The binder covers a patch of small nuclear ribonucleoprotein F made mostly of strands and loops, with hydrophobic side chains, exposed backbone and a few charges. It is a nanobody, and it meets this surface with its CDR2 and CDR3 loops. All structures and changes in binding described here are computed, and none has been measured.

Target: EDPRNLPLNPKPFLNGLTGKPVMVKLKWGMEYKGYLVSVDGYMNMQLANTEEYIDGALSGHLGEVLIRCNNVLYIRGVEEEEEDGEMRE

Starting nanobody: EVQLVESGGGLVQPGGSLRLSCAASGRINESYIMAWFRQAPGQEREFVAGINWDGDLILYADSVRGRFTNSRDNSKNTLYLQMNSLRAEDTAVYYCAARQTKADVIVLNSGLYAYWGQGTLVTVSS

Computed backbone of the complex, before any changes:
């Protein structure tokens, strides 16, 4: 299933990612790694513990952010290592 | 150089309304996220609302959602906060802030905002 798809109700796919670490890549080349906290009715995504990566290099820690869905090239879950290191509350 | 000046604060009864304005001067453009923060005595600044240039990405703190409306008028370089159904806990100095970013991403961390106004006091009391 393409996570960038905008079906009439995209929540079933994104609900599977909620509470988990994700990587979000924007069309401008920035990547955001954090925990998916919520998705609103316009598919905007709220992430926690968010790190910004520019050209593959860590640019900074942003904390909590809101990302506009129409700027997202893709979103994917990240596994194992990030779950251990990034999921502490 | 960006300068921000808030106005519209004052004394209001619980349940009342106020509209805050933030006049921006300097070279504000589409790469700026604007936000409102507030600080009560003895408290840290807390995020209230943020908005992107186009006004189509708006984030509110849970404590104000449904009561406050954040908007901007780019032709006047002005950010607005319409505050309705005010409560005693809304009493604070309200600050306008701006952050330059390519990513059109609203951040809640006040430390990431480079430009700040002097603040305007809102007091909600009977």

Numbering runs sequentially along each chain. Each candidate makes replacements in the best design so far and is compared with it.

What happens with L to I at position 57 and L to W at position 108?

Prediction: The candidate scores far below the starting design and is dropped. In CDR2, L57 lay against target N44, L66 and R68, while L108 in CDR3 shared a backbone hydrogen bond with target E64. No reliable binding pose emerges, so the cause is unclear.

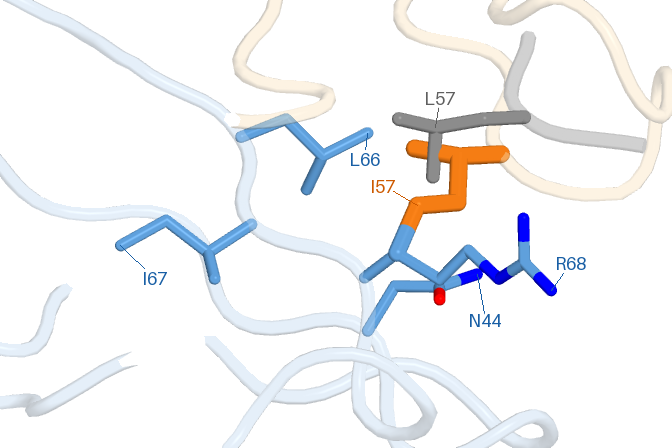
L to I at position 57 near target N44, L66 and R68, with the old side chain gray, the new one orange and target residues blue. The close-ups each come from a single predicted structure, whose polar contacts are dashed; the description keeps to bonds found in a majority of the models.

What about I to M at position 106 and L to N at position 108?

Prediction: Computed affinity is essentially unchanged, and the starting design stays. Both CDR3 residues keep their backbone hydrogen bonds, to target L66 and E64 respectively. N108 adds hydrogen bonds to E64, which may merely replace bonds to water.

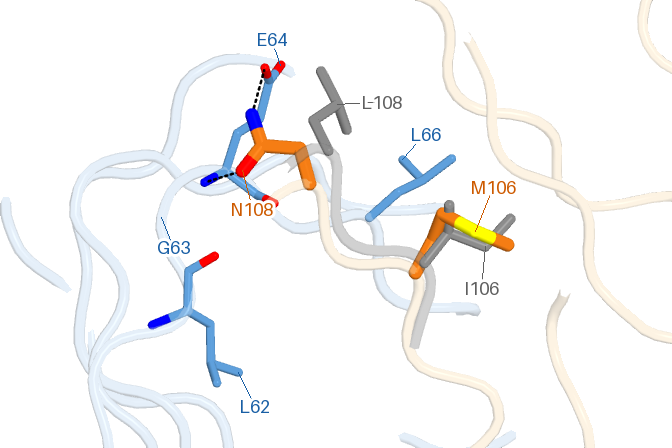
I to M at position 106 and L to N at position 108, beside target E64 and L66.

How do I to V at position 106 and V to Q at position 107 fare?

Prediction: They are expected to hurt badly and are discarded. I106 rested on target L66, and V107 on target L62 and V65. The complex is no longer modelled with confidence, perhaps because polar glutamine suits that greasy patch poorly.

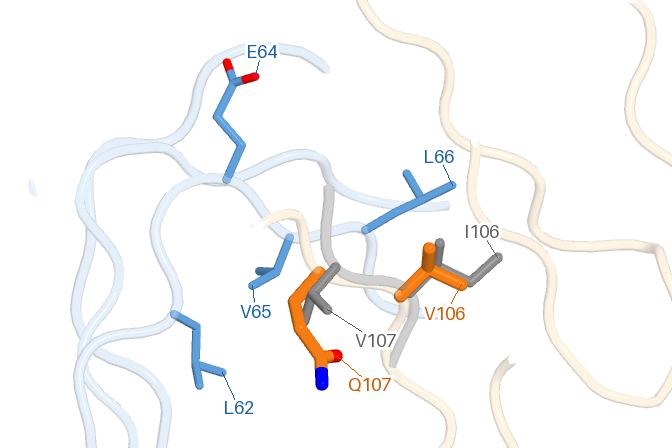
I to V at position 106 and V to Q at position 107, near target L62, V65 and L66.

What follows from K to R at position 102 and L to M at position 112?

Prediction: Predicted affinity increases, and both CDR3 replacements are kept. Residue 102 shifts from target M30 to W28, whose ring could suit arginine's flat, charged tip. M112 lies against target L62 as leucine did, and binder D104 gains a backbone hydrogen bond with target R68.

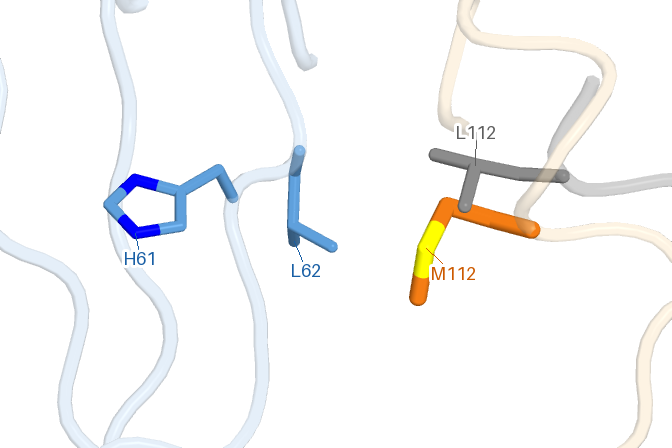
L to M at position 112, beside target H61 and L62.

What about T to Y at position 101 and I to Y at position 106?

Prediction: This candidate underperforms heavily in silico and is set aside. T101 only grazed target M30, while I106 paired with the backbone of target L66. No dependable pose is found, possibly because the rings crowd CDR3.

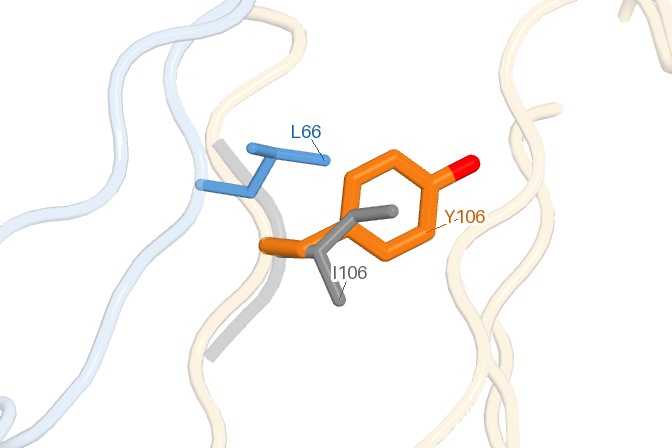
I to Y at position 106, beside target L66.

How do D to Y at position 54 and V to F at position 105 compare?

Prediction: They score far below the best design so far, which stands. D54 in CDR2 formed a salt bridge with target R68, and V105 in CDR3 nestled among target Y32, V65 and I67. The pose becomes uncertain, and lost charge or excess bulk could be responsible.

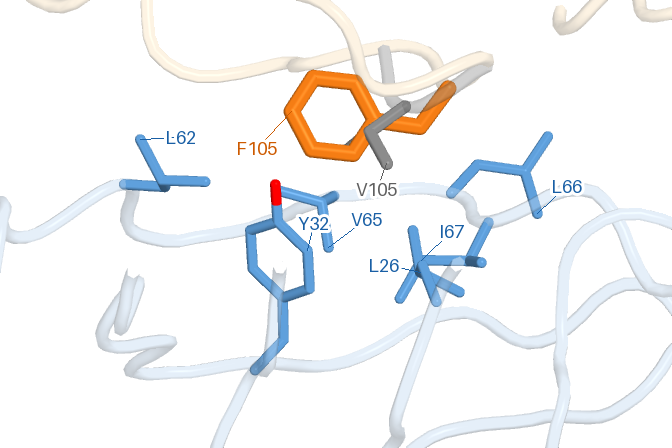
V to F at position 105, among target Y32, V65 and I67.

What happens with R to Y at position 102 and L to Y at position 108?

Prediction: Predicted affinity decreases sharply, so neither is kept. R102 leaned on target W28, and L108 on target E64. Without a credible modelled complex, the effects of the tyrosines cannot be separated.

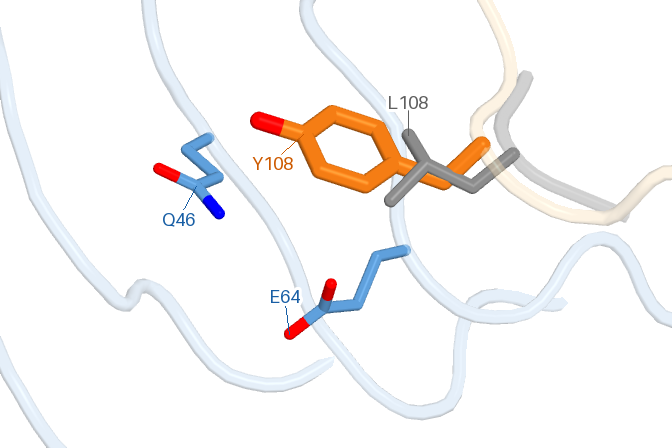
L to Y at position 108, near target Q46 and E64.

And D to E at position 54 with L to N at position 108?

Prediction: The candidate scores about level and is not adopted. The longer E54 only brushes target R68, giving up the salt bridge. N108 keeps the backbone pairing with target E64 and adds a hydrogen bond. Either both changes matter little or they offset each other.

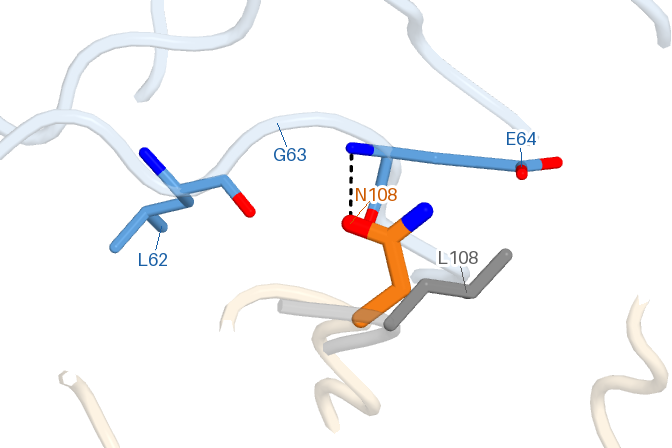
L to N at position 108, beside target L62, G63 and E64.

What comes of R to W at position 99 and D to G at position 104?

Prediction: A large loss of binding is expected, and the pair is dropped. These CDR3 residues formed salt bridges, R99 with target E52 and D104 with target R68. Removing both charges may explain why no trustworthy pose remains.

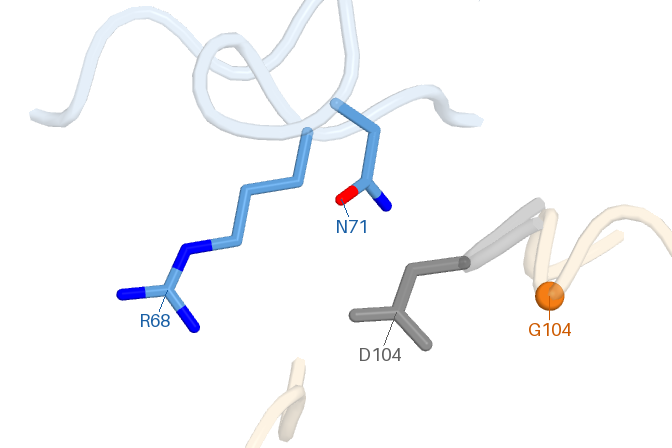
D to G at position 104, near target R68 and N71.

What about T to P at position 101 and D to E at position 104?

Prediction: The candidate underperforms in silico and is discarded. P101 loses a faint contact with target M30. E104 keeps the salt bridge to target R68 but not the backbone bond, and binder R102 moves from target W28 to I54. The loop appears to shift.

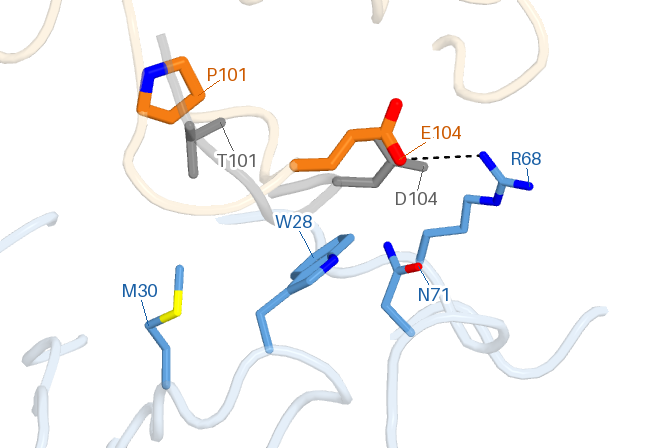
T to P at position 101 and D to E at position 104, near target W28, M30, R68 and N71.

How do N to K at position 109 and G to E at position 111 fare?

Prediction: They score above the best design so far, and both CDR3 replacements carry forward. K109 keeps a hydrogen bond to the backbone of target H61 and adds contact with target L62, plausibly through its long carbon chain. Residue 111 has no lasting target contact before or after, so its part is unexplained.

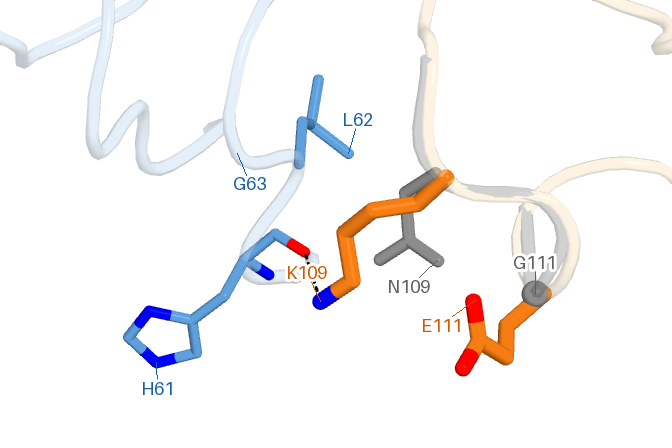
N to K at position 109 and G to E at position 111, near target H61, L62 and G63.

What follows from R to L at position 99 and V to L at position 105?

Prediction: Computed affinity decreases steeply, and neither is retained. L99 cannot form the salt bridge with target E52. L105 still meets target Y32 and I67 but loses V65, and binder V107 slips off target L62. Leucine may fit this spot less neatly than valine.

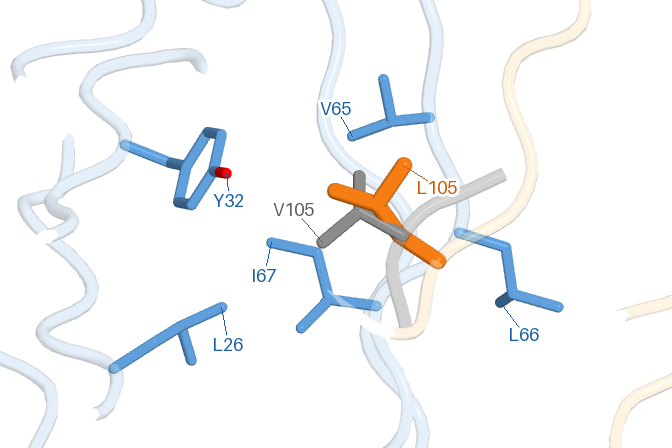
V to L at position 105, among target Y32, V65 and I67.

What happens with L to P at position 57 and L to W at position 108?

Prediction: The pair is expected to hurt and is left behind. Both residues keep their target neighbours, but target R68 loses its salt bridge with binder D56 and its backbone bond with binder D104. Proline's rigid ring may distort CDR2.

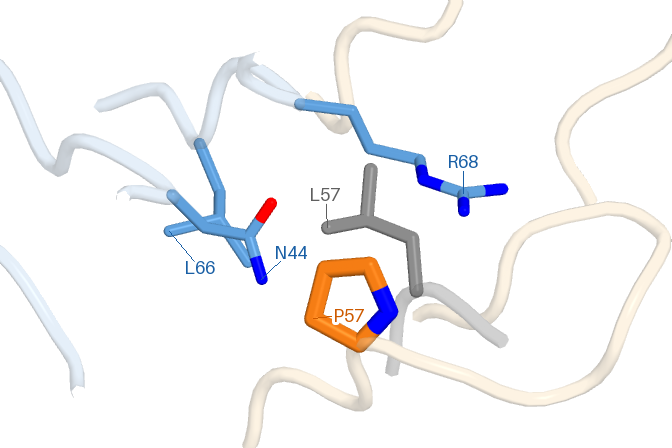
L to P at position 57, beside target N44, L66 and R68.

What about L to F at position 57 and A to G at position 103?

Prediction: This candidate far outperforms the best design so far in silico and takes its place. F57 keeps target N44, L66 and R68 and also reaches I67. In CDR3, G103 trades alanine's contact with target M30 for light touches on L26, W28, M30 and N71. Binder R102 gains target M30, and the backbone of binder D104 bonds to target N71. The ring may fill space while glycine lets the loop settle.

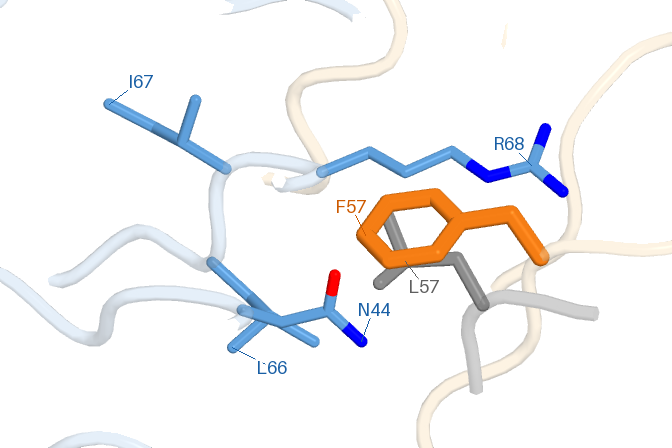
L to F at position 57, beside target N44, L66, I67 and R68.

How do F to L at position 57 and M to I at position 112 compare?

Prediction: They score far lower and are dropped. L57 no longer reaches target I67, and binder D104 loses its backbone bonds to target R68 and N71. I112 still meets target L62. This suggests the ring matters, though isoleucine could share responsibility.

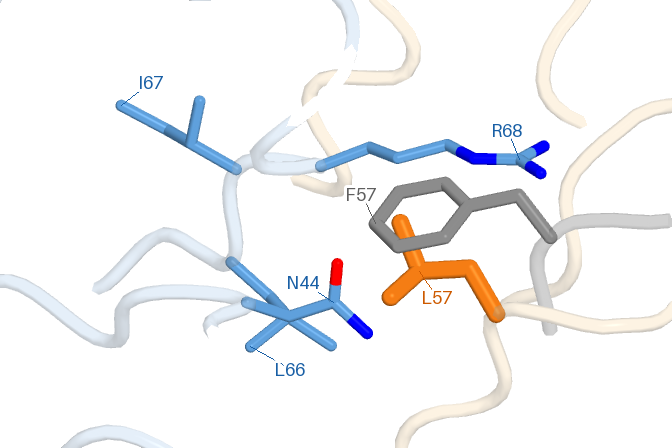
F to L at position 57, beside target N44, L66, I67 and R68.

And L to F at position 59 with D to Q at position 104?

Prediction: Computed affinity holds about steady, and neither is adopted. F59 in CDR2 rests on target L66 as leucine did. Q104 gives up the salt bridge and backbone bond to target R68 and only skims target N71. The contacts do not explain why this costs so little.

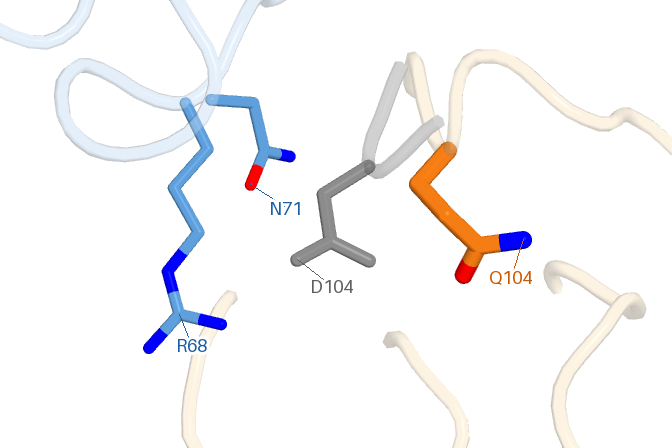
D to Q at position 104, near target R68 and N71.

What comes of R to A at position 99 and T to I at position 101?

Prediction: Predicted affinity decreases, so the pair is discarded. Light contacts disappear, from R99 to target E52 and L62 and from T101 to target Y32 and E52. Binder R102 also leaves target W28, and binder D104 loses its backbone bond to target R68. The original residues may help shape CDR3.

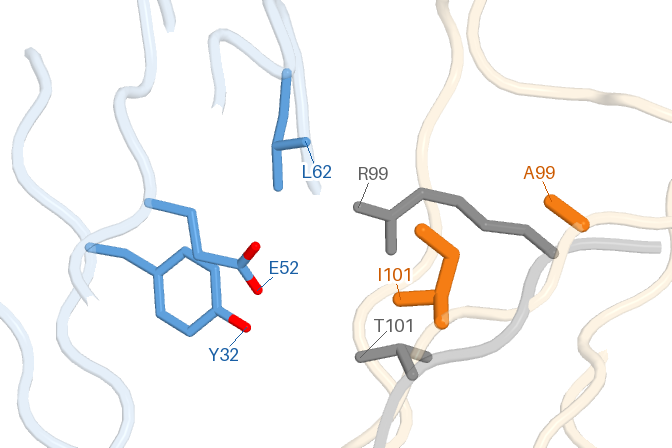
R to A at position 99 and T to I at position 101, near target Y32, E52 and L62.

The best design overall carries F57, R102, G103, K109, E111 and M112, and it scores far above the start with a confidently predicted interface.

Final nanobody: EVQLVESGGGLVQPGGSLRLSCAASGRINESYIMAWFRQAPGQEREFVAGINWDGDFILYADSVRGRFTNSRDNSKNTLYLQMNSLRAEDTAVYYCAARQTRGDVIVLKSEMYAYWGQGTLVTVSS

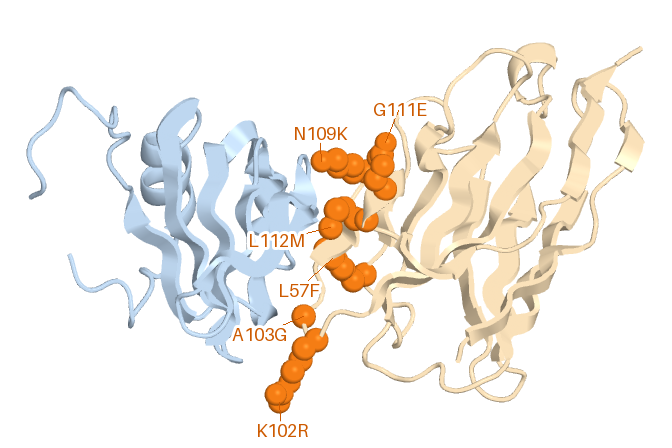
The final complex, with the target pale blue, the binder pale orange and side chains that differ from the start as orange spheres.

What does this target want from a binder?

The predictions favor a CDR3 whose residues 104, 106 and 108 pair with the backbone of target R68, L66 and E64. They favor compact hydrophobic side chains between these, V105 against target Y32, V65 and I67 and V107 against target L62 and V65. In CDR2, they favor an aromatic ring at 57 reaching target I67, beside an acidic D56 facing target R68.

Around this core, the favored binder has R102 against target W28 and M30, a flexible G103, and long side chains at 109 and 112 near target L62. Replacements always came in pairs, so individual credit is uncertain, and the charge at 104 may be dispensable. The predictions argue against removing R99, enlarging V105, making 107 polar, placing proline at 57 or 101, or adding tyrosine or tryptophan at the CDR3 positions tried.